Mutating a nanobody against a TonB C-terminal domain

The target is a TonB C-terminal domain-containing protein from Mucilaginibacter psychrotolerans, and the binder is a nanobody. Every structure and binding outcome here is computed, and none is measured.

Target sequence: MDFLRNNIKYPQGARESGIQGTVFLTFVIEPDGKLSNIKVLRGIGGGCDEEAIRIISLMPPWKPGKQFGKPVRVQFNLPIRFLLQG

Starting nanobody: QVQLVESGGGLVQAGGSLRLSCAASGATSSLGLMTWFRQAPGKEREFVAAVLVGFGGTTYLPSVKGRFTISRDNAKNTVYLQMSSLKPEDTAVYYCGGIKDLSGLSASSIDYWGQGTQVTVSS

Predicted starting complex, target first:
């Protein structure tokens, strides 16, 4: 998954403070393919939560999934790990 | 080129469980999203579940959420669909699909398809 890896930025404040962990967020893929309702369910602070939201907000629209020939609204659950090198 | 081979289908009583597997081989590092679709006779192929390669994020068709779990074993390049509380309406051929990019959850987004595995749920 190159998009997320290529665009994620470790916040400098979090790096300097040694903050690391997993941000758990959700978002919705709407029937028209737009991403909406981006929420952090469990954050780690230090700007990491805001960075996780930013990266998801940059994703282009998706082709929606279908059931019975109709687009469906689905929720994605996504863990994003922030790990310090070293 | 990616090859996908499904297994684990069969006949099961309503309320039962099955675990489907999708073994991926070839240029698997190019895959961004792994999916399960299903197709009942006379119906269109419909989305069931997806997992993001790398981060492991998941999504599900609302009618199977809470009953089905998609997961991936990176070491084996294998995706699983754990199905529980099965209902007769879950009867279908289940297909594994692979997507090179984050292009969507529709059948038209799939770059690679498996051959399918039959799941039959009797009442």
């Amino acid at each position: 998954m190159d998009f997320l890896r290529n665009n994620i930025k470790y916040p400098q404040g979090a790096r300097e403070s040694g903050i690391q962990g997993t941000v758990f967020l959700t978002f919705v893929i709407e029937p028209d393919g737009k991403l909406s309702n981006i929420k952090v369910l469990r954050g780690i602070g230090g700007g990491c939560d805001e960075e996780a939201i930013r990266i998801i907000s940059l994703m282009p629209p998706w082709k929606p999934g279908k059931q019975f020939g109709k687009p469906v609204r689905v929720q994605f659950n996504l863990p994003i790990r922030f790990l310090l090198q070293g | 080129q990616v090859q996908l081979v499904e297994s684990g289908g069969g006949l099961v009583q309503a309320g039962g469980s099955l675990r489907l597997s999708c073994a991926a081989s070839g240029a698997t590092s190019s895959l961004g999203l792994m999916t399960w679709f299903r197709q009942a006779p006379g119906k269109e192929r419909e989305f069931v579940a997806a997992v993001l390669v790398g981060f492991g994020g998941t999504t599900y068709l609302p009618s199977v959420k809470g009953r089905f779990t998609i997961s991936r074993d990176n070491a084996k390049n294998t995706v699983y669909l754990q199905m529980s509380s099965l209902k007769p309406e879950d009867t279908a051929v289940y297909y594994c699909g692979g997507i090179k990019d984050l292009s969507g959850l529709s059948a038209s987004s799939i770059d690679y398809w498996g051959q399918g595995t039959q799941v039959t749920v009797s009442s």

Residues are numbered sequentially along each chain, without an antibody numbering scheme. In the starting model, binder Leu33 in CDR1 and Leu102 and Leu105 in CDR3 gather around target Trp62, while binder Ser103 and Leu105 form backbone hydrogen bonds with target Lys63. CDR2 lies along the target strand around Phe76, and framework residues meet the target loop at Gly65 to Gln67. Each mutant is made from, and compared with, the best design so far, called the reference. Mutated residues always belong to the binder.

1. What follows from Leu52 to Phe and Phe55 to Trp in CDR2, with Leu105 to Met in CDR3? Prediction: This is a far poorer predicted binder, with no reliable placement. The original residues rest against target Phe76, Leu4 and Ile80, and Trp62, respectively. Larger rings may crowd the interface, but no single mutation can be blamed.

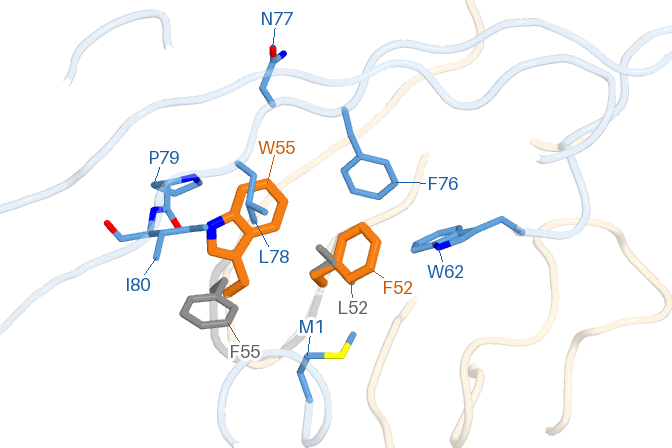
Phe55 to Trp and Leu52 to Phe near target Trp62, Phe76 and Ile80, overlaid on the reference pose, with old side chains gray, new ones orange and target residues blue. Here and below, any dashes link polar atoms that lie close in one sampled model; some don't hold up in repeat predictions, and the text doesn't count them.

2. How does Ser109 to Gly in CDR3 fare? Prediction: It falls far behind in the prediction and cannot be placed with confidence. The serine only grazes target Lys63, which hardly explains the loss; glycine may make the loop too flexible.

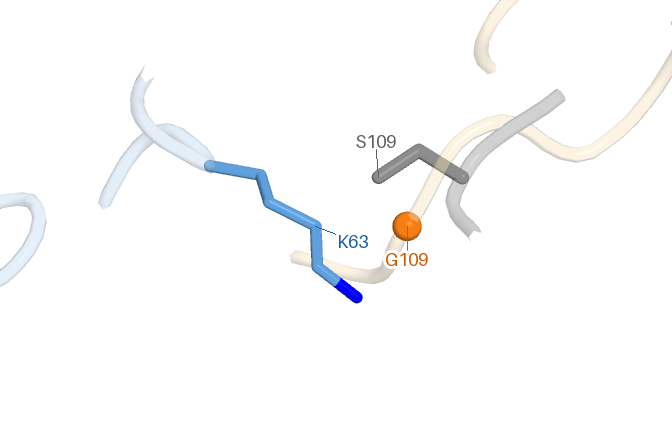
Ser109 to Gly beside target Lys63.

3. What does Leu105 to Tyr in CDR3 do? Prediction: It is predicted to be very damaging, leaving the binding geometry uncertain. Leucine lies against target Trp62 while its backbone bonds to Lys63. A rigid ring with a polar tip probably fits this spot poorly.

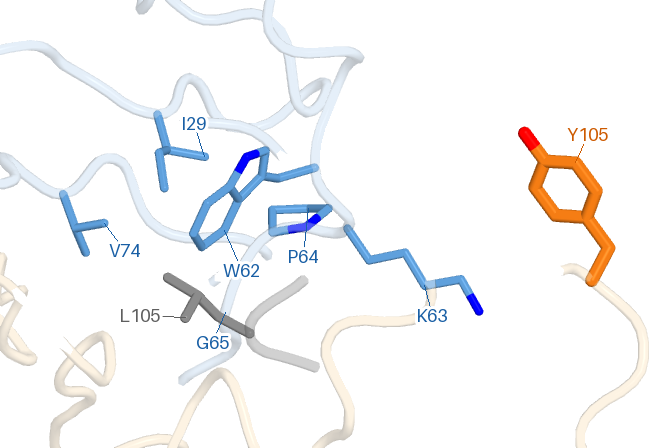
Leu105 to Tyr near target Ile29, Trp62 and Lys63, overlaid on the reference pose.

4. What is the effect of Thr59 to Arg in CDR2? Prediction: The modelled interaction gets much weaker, and no dependable complex emerges. Threonine hydrogen-bonds to the backbone of target Gln75 and leans on Phe76. Long, charged arginine is unlikely to do both at such close range.

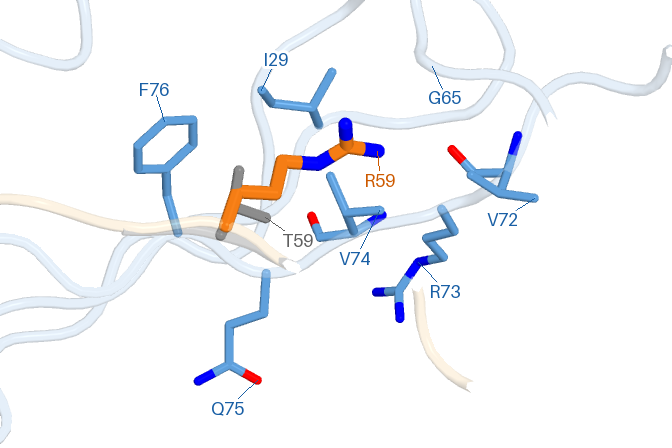
Thr59 to Arg near target Val74, Gln75 and Phe76, overlaid on the reference pose.

5. How does Leu52 to Pro in CDR2 compare? Prediction: The mutant is a much poorer predicted binder, with no trustworthy pose. Proline probably cannot reach target Phe76 as leucine does, and it may distort the binder's backbone.

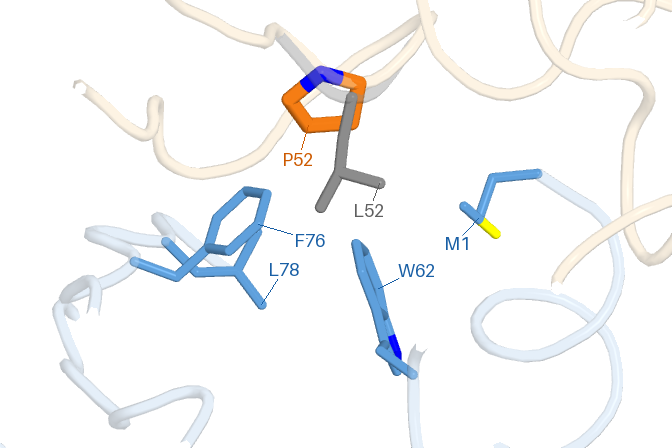
Leu52 to Pro near target Trp62, Phe76 and Leu78, overlaid on the reference pose.

6. What happens with Gly104 to Ile in CDR3? Prediction: It comes out far behind in the prediction, without a settled position on the target. Glycine brushes target Trp62 and Lys63, between binder residues that make backbone bonds there. Isoleucine's hydrocarbon bulk may disturb that pairing.

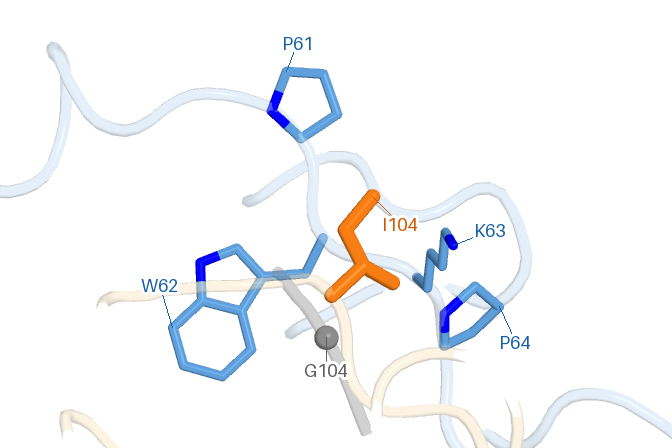
Gly104 to Ile near target Trp62 and Lys63, overlaid on the reference pose.

7. And Gly57 to Ser in CDR2? Prediction: The change is predicted to be severely damaging, and the arrangement becomes uncertain. Glycine skims the target strand from Phe76 to Pro79. There may be no room for a side chain, or the loop may need backbone angles that favor glycine.

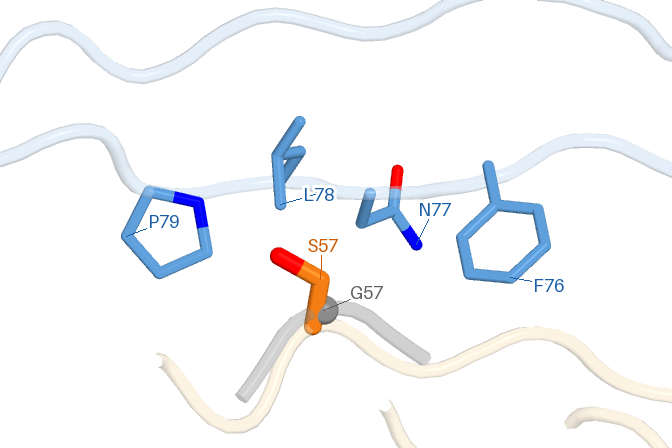
Gly57 to Ser along target Phe76 to Pro79, overlaid on the reference pose.

8. Where does Leu105 to Val in CDR3 leave the design? Prediction: The modelled interaction is far weaker, with no reliable docking. Shorter valine may fail to reach target Trp62. Together with the tyrosine result, this suggests that leucine's shape matters as well as its hydrophobicity.

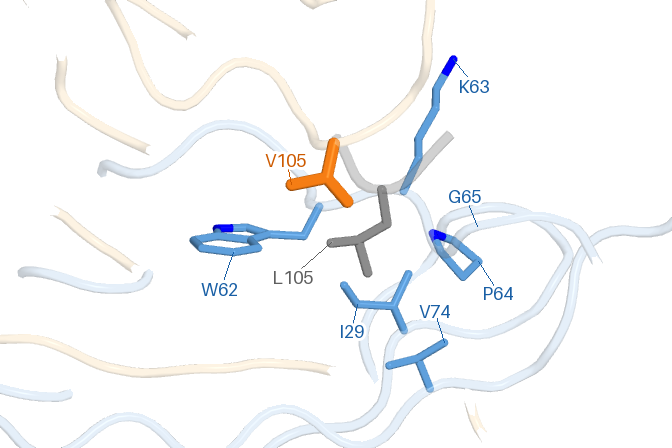
Leu105 to Val near target Ile29, Trp62 and Lys63.

9. What comes of Leu33 to Ile in CDR1, with Leu52 to Met and Phe55 to Met in CDR2? Prediction: The set is predicted to be tolerated, with no clear gain, so the reference stays. Ile33 still meets target Trp62. Met52 keeps target Phe76 and adds Trp62 and Leu78, while Met55 keeps Leu4 and trades Ile80 for Met1 and Leu78. Flexible nonpolar chains seem able to adapt to this patch.

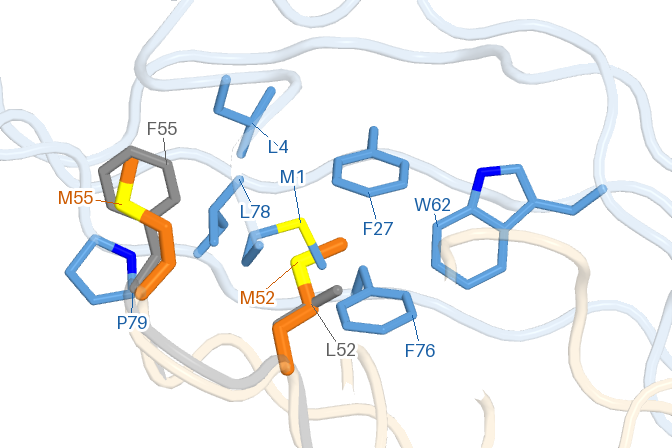
Phe55 to Met and Leu52 to Met among target Met1, Leu4, Trp62, Phe76 and Leu78.

10. What does Ser106 to Asp in CDR3 do? Prediction: This is a better predicted binder and becomes the reference. Serine makes only glancing contact with target Lys63 to Gly65, whereas aspartate forms a salt bridge with Lys66. A negative charge plausibly suits this lysine-bearing loop.

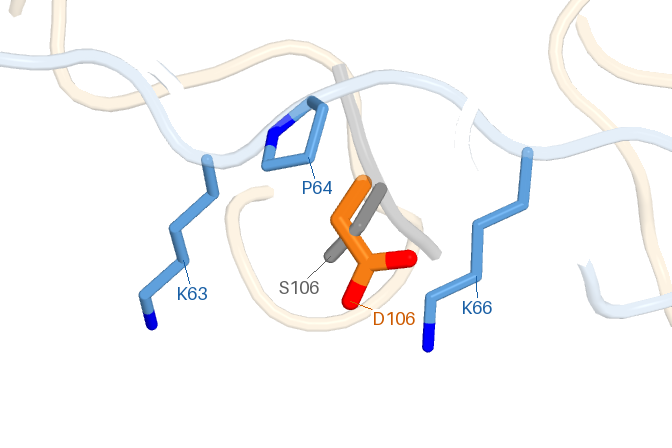
Ser106 to Asp near target Lys63, Pro64 and Lys66.

11. How does Gly54 to Gln in CDR2 fare? Prediction: It finishes about level in the prediction and is not kept. Glycine grazes target Arg5, and glutamine only brushes Met1 and Arg5, while binder Phe55 loses its contact with Arg5. The position appears to offer room but little to grip.

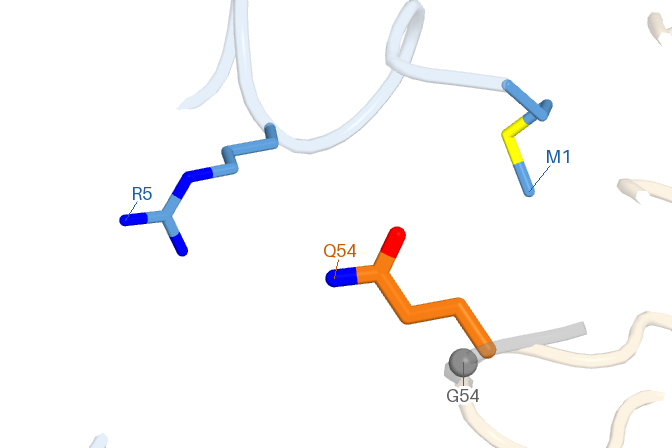
Gly54 to Gln beside target Met1 and Arg5.

12. What is the effect of Asp106 to Arg in CDR3? Prediction: The modelled interaction weakens sharply, and no convincing pose remains. The mutation removes the acid that pairs with target Lys66 and probably introduces repulsion from Lys63 and Lys66.

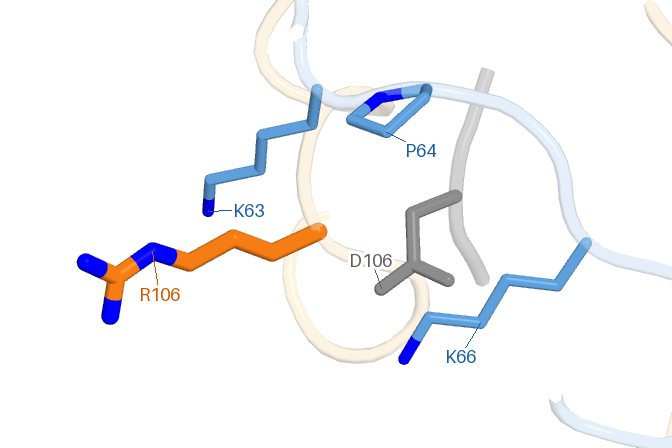
Asp106 to Arg near target Lys63 and Lys66, overlaid on the reference pose.

13. What about Thr59 to Asn in CDR2? Prediction: It is a far poorer predicted binder, with an unresolved placement. Asparagine can hydrogen-bond, but like arginine it lacks threonine's pairing of hydroxyl and methyl, which may be what serves both the target Gln75 backbone and Phe76.

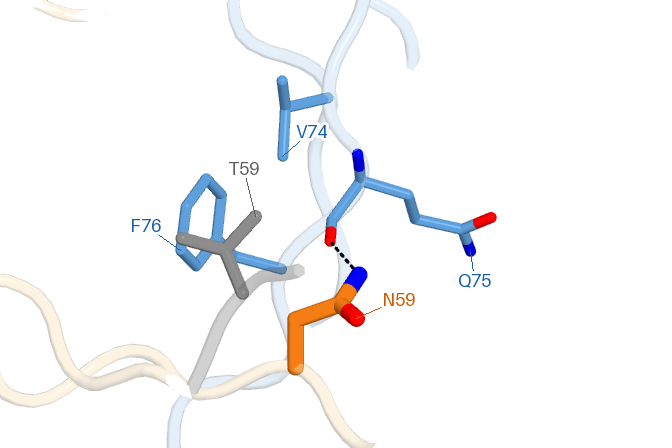
Thr59 to Asn beside target Val74, Gln75 and Phe76.

14. How does Gly104 to Thr in CDR3 compare? Prediction: It is predicted to be advantageous and is carried forward with Asp106. Threonine rests against target Lys63, which glycine only brushes. Binder Ser103 gains contact with target Trp62 and binder Ser109 hydrogen-bonds to Lys63, although the salt bridge from binder Asp106 to target Lys66 disappears. Threonine may fit better than isoleucine because it is smaller and polar, though isoleucine is tested only without Asp106.

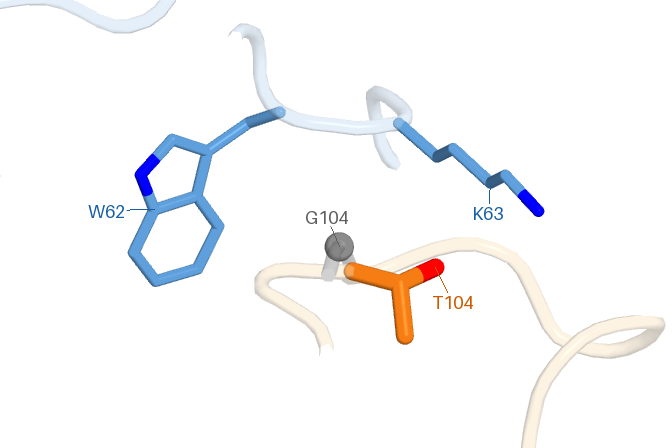
Gly104 to Thr beside target Trp62 and Lys63.

15. What follows from Val53 to Thr, Thr58 to Leu and Thr59 to Ile, all in CDR2? Prediction: The mutant lands far behind in the prediction and has no credible pose. In the reference, Val53 grazes target Asp2 and Thr58 pairs with the Asn77 backbone. Losing the Thr59 hydroxyl near target Gln75 is a plausible cause, given the other results there, but it is not isolated.

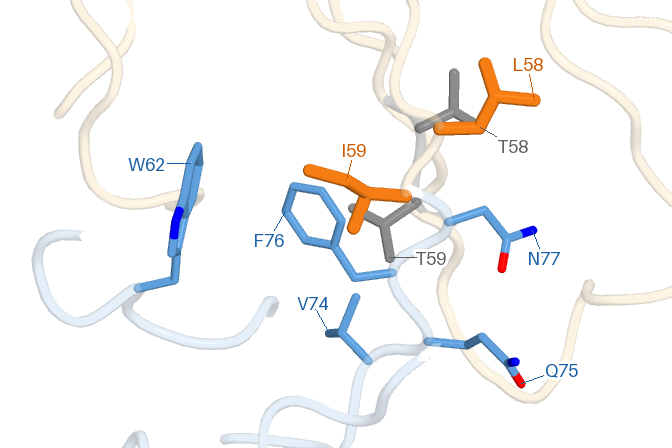
Thr59 to Ile and Thr58 to Leu near target Gln75, Phe76 and Asn77.

16. What happens with Ser103 to Thr, Leu105 to Phe and Ser109 to Asp, all in CDR3? Prediction: The combination is predicted to be highly damaging. Yet Thr103 adds target Pro60, Phe105 adds Ile29 and Phe76, and both keep their contacts with Trp62 and Lys63. Asp109 turns a hydrogen bond to target Lys63 into a salt bridge. These contacts do not explain the loss, and a busier interface need not be a better one.

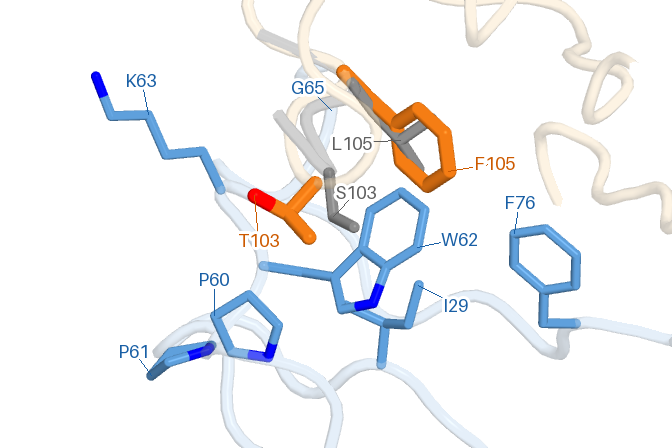
Leu105 to Phe and Ser103 to Thr near target Ile29, Pro60, Trp62 and Phe76.

17. What does Thr58 to Trp in CDR2 do? Prediction: The modelled interaction is essentially unchanged, and the reference stands. Tryptophan retains the backbone pairing with target Asn77 and adds packing and further hydrogen bonding to that residue. The backbone seems to matter more here than the side chain.

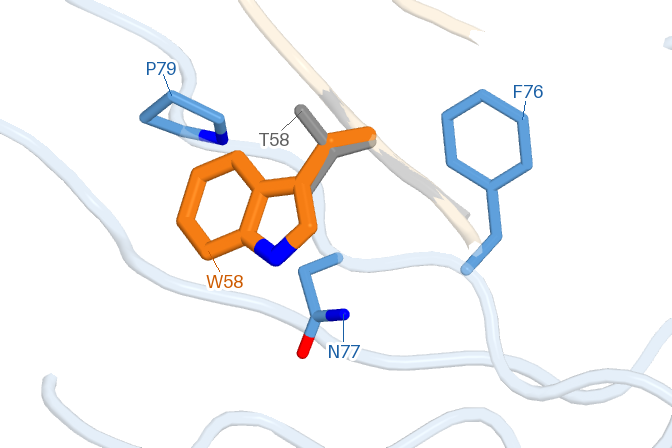
Thr58 to Trp near target Phe76, Asn77 and Pro79.

18. Where does Asp106 to Ser in CDR3 leave the design? Prediction: It gives a much poorer predicted binder. The pose shifts, and position 106 moves from skimming target Lys63 to Gly65 to skimming Lys66 and Phe68 to Pro71. Binder Glu46 and Phe47 lose their contacts with target Gly65 to Gln67, while binder Phe55 and Leu102 meet target Met59. Even without its salt bridge, aspartate may help position the binder through longer-range attraction.

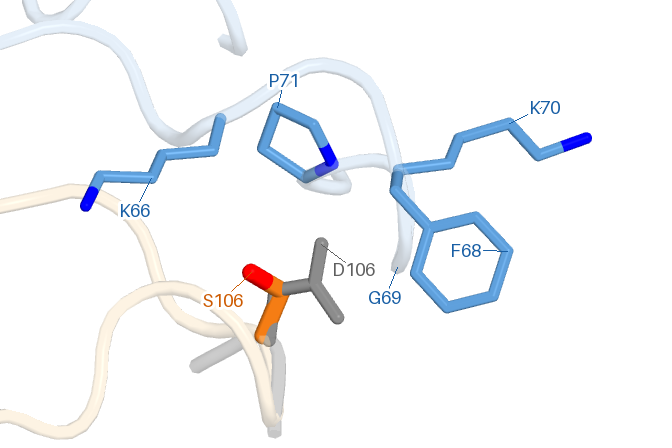
Asp106 to Ser near target Lys66, Phe68 and Pro71, with the reference binder overlaid on the mutant's pose.

19. What comes of Asp101 to Arg, Ser103 to Tyr and Ser108 to Asp, all in CDR3? Prediction: The mutant comes out ahead in the prediction, and all its mutations are kept. Tyr103 retains serine's contacts with target Trp62 and Lys63 and spreads onto Phe3, Met59 and Pro60. Arg101, replacing a residue with no steady contact, sits near the like charge of target Lys63, and binder Ser109 loses its hydrogen bond to that lysine. Position 108 makes no lasting contact before or after. The tyrosine's nonpolar packing is a plausible source of the gain, but no mutant tests it alone.

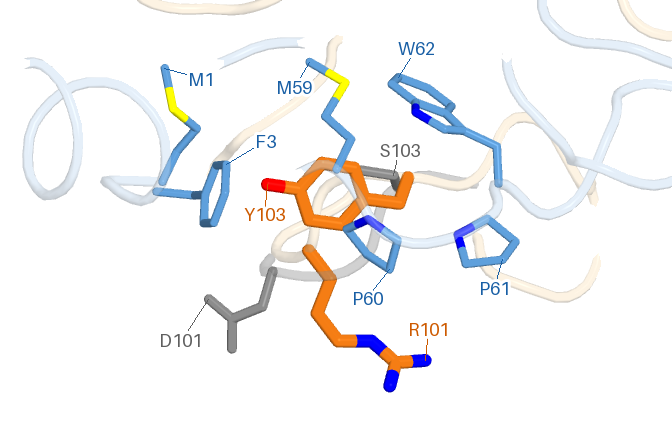
Ser103 to Tyr and Asp101 to Arg near target Phe3, Met59, Pro60 and Trp62.

The best design overall carries Arg101, Tyr103, Thr104, Asp106 and Asp108. It is a far better predicted binder than the starting nanobody, and its interface is modelled with confidence.

Final sequence: QVQLVESGGGLVQAGGSLRLSCAASGATSSLGLMTWFRQAPGKEREFVAAVLVGFGGTTYLPSVKGRFTISRDNAKNTVYLQMSSLKPEDTAVYYCGGIKRLYTLDADSIDYWGQGTQVTVSS

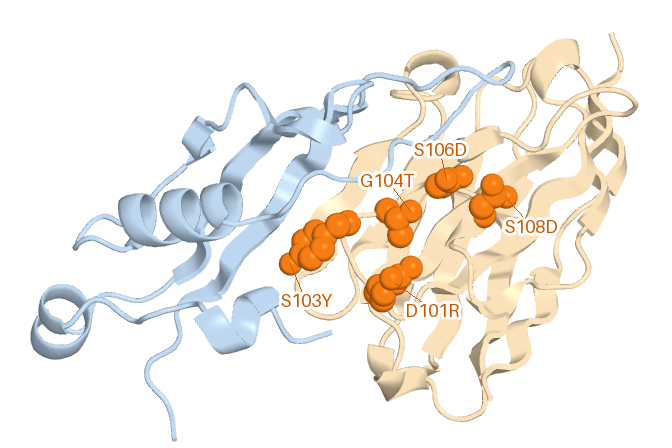
The whole final complex, with the target pale blue, the binder pale orange and the side chains that differ from the start as orange spheres.

For this target, the predictions favor nonpolar cover over Trp62 and Phe76, held in place by backbone hydrogen bonds to Lys63, Lys66 and Asn77. In the binder's CDR3, they favor leucine at 105, small polar threonine at 104, aspartate at 106 near the target's lysines, and serine at 109. Tyrosine at 103 is favored in company with Arg101 and Asp108. In CDR2, they favor glycine at 57 and threonine at 59, with leucine at 52 and phenylalanine at 55, or methionines there alongside Ile33. Positions 54 and 58 accept larger residues without predicted gain. Framework Glu46, Phe47 and Leu61 complete the modelled interface around target Gln67.

The predictions disfavor proline at binder position 52, serine at 57, replacing Thr59 or Leu105, isoleucine at 104, arginine or serine at 106, and glycine at 109.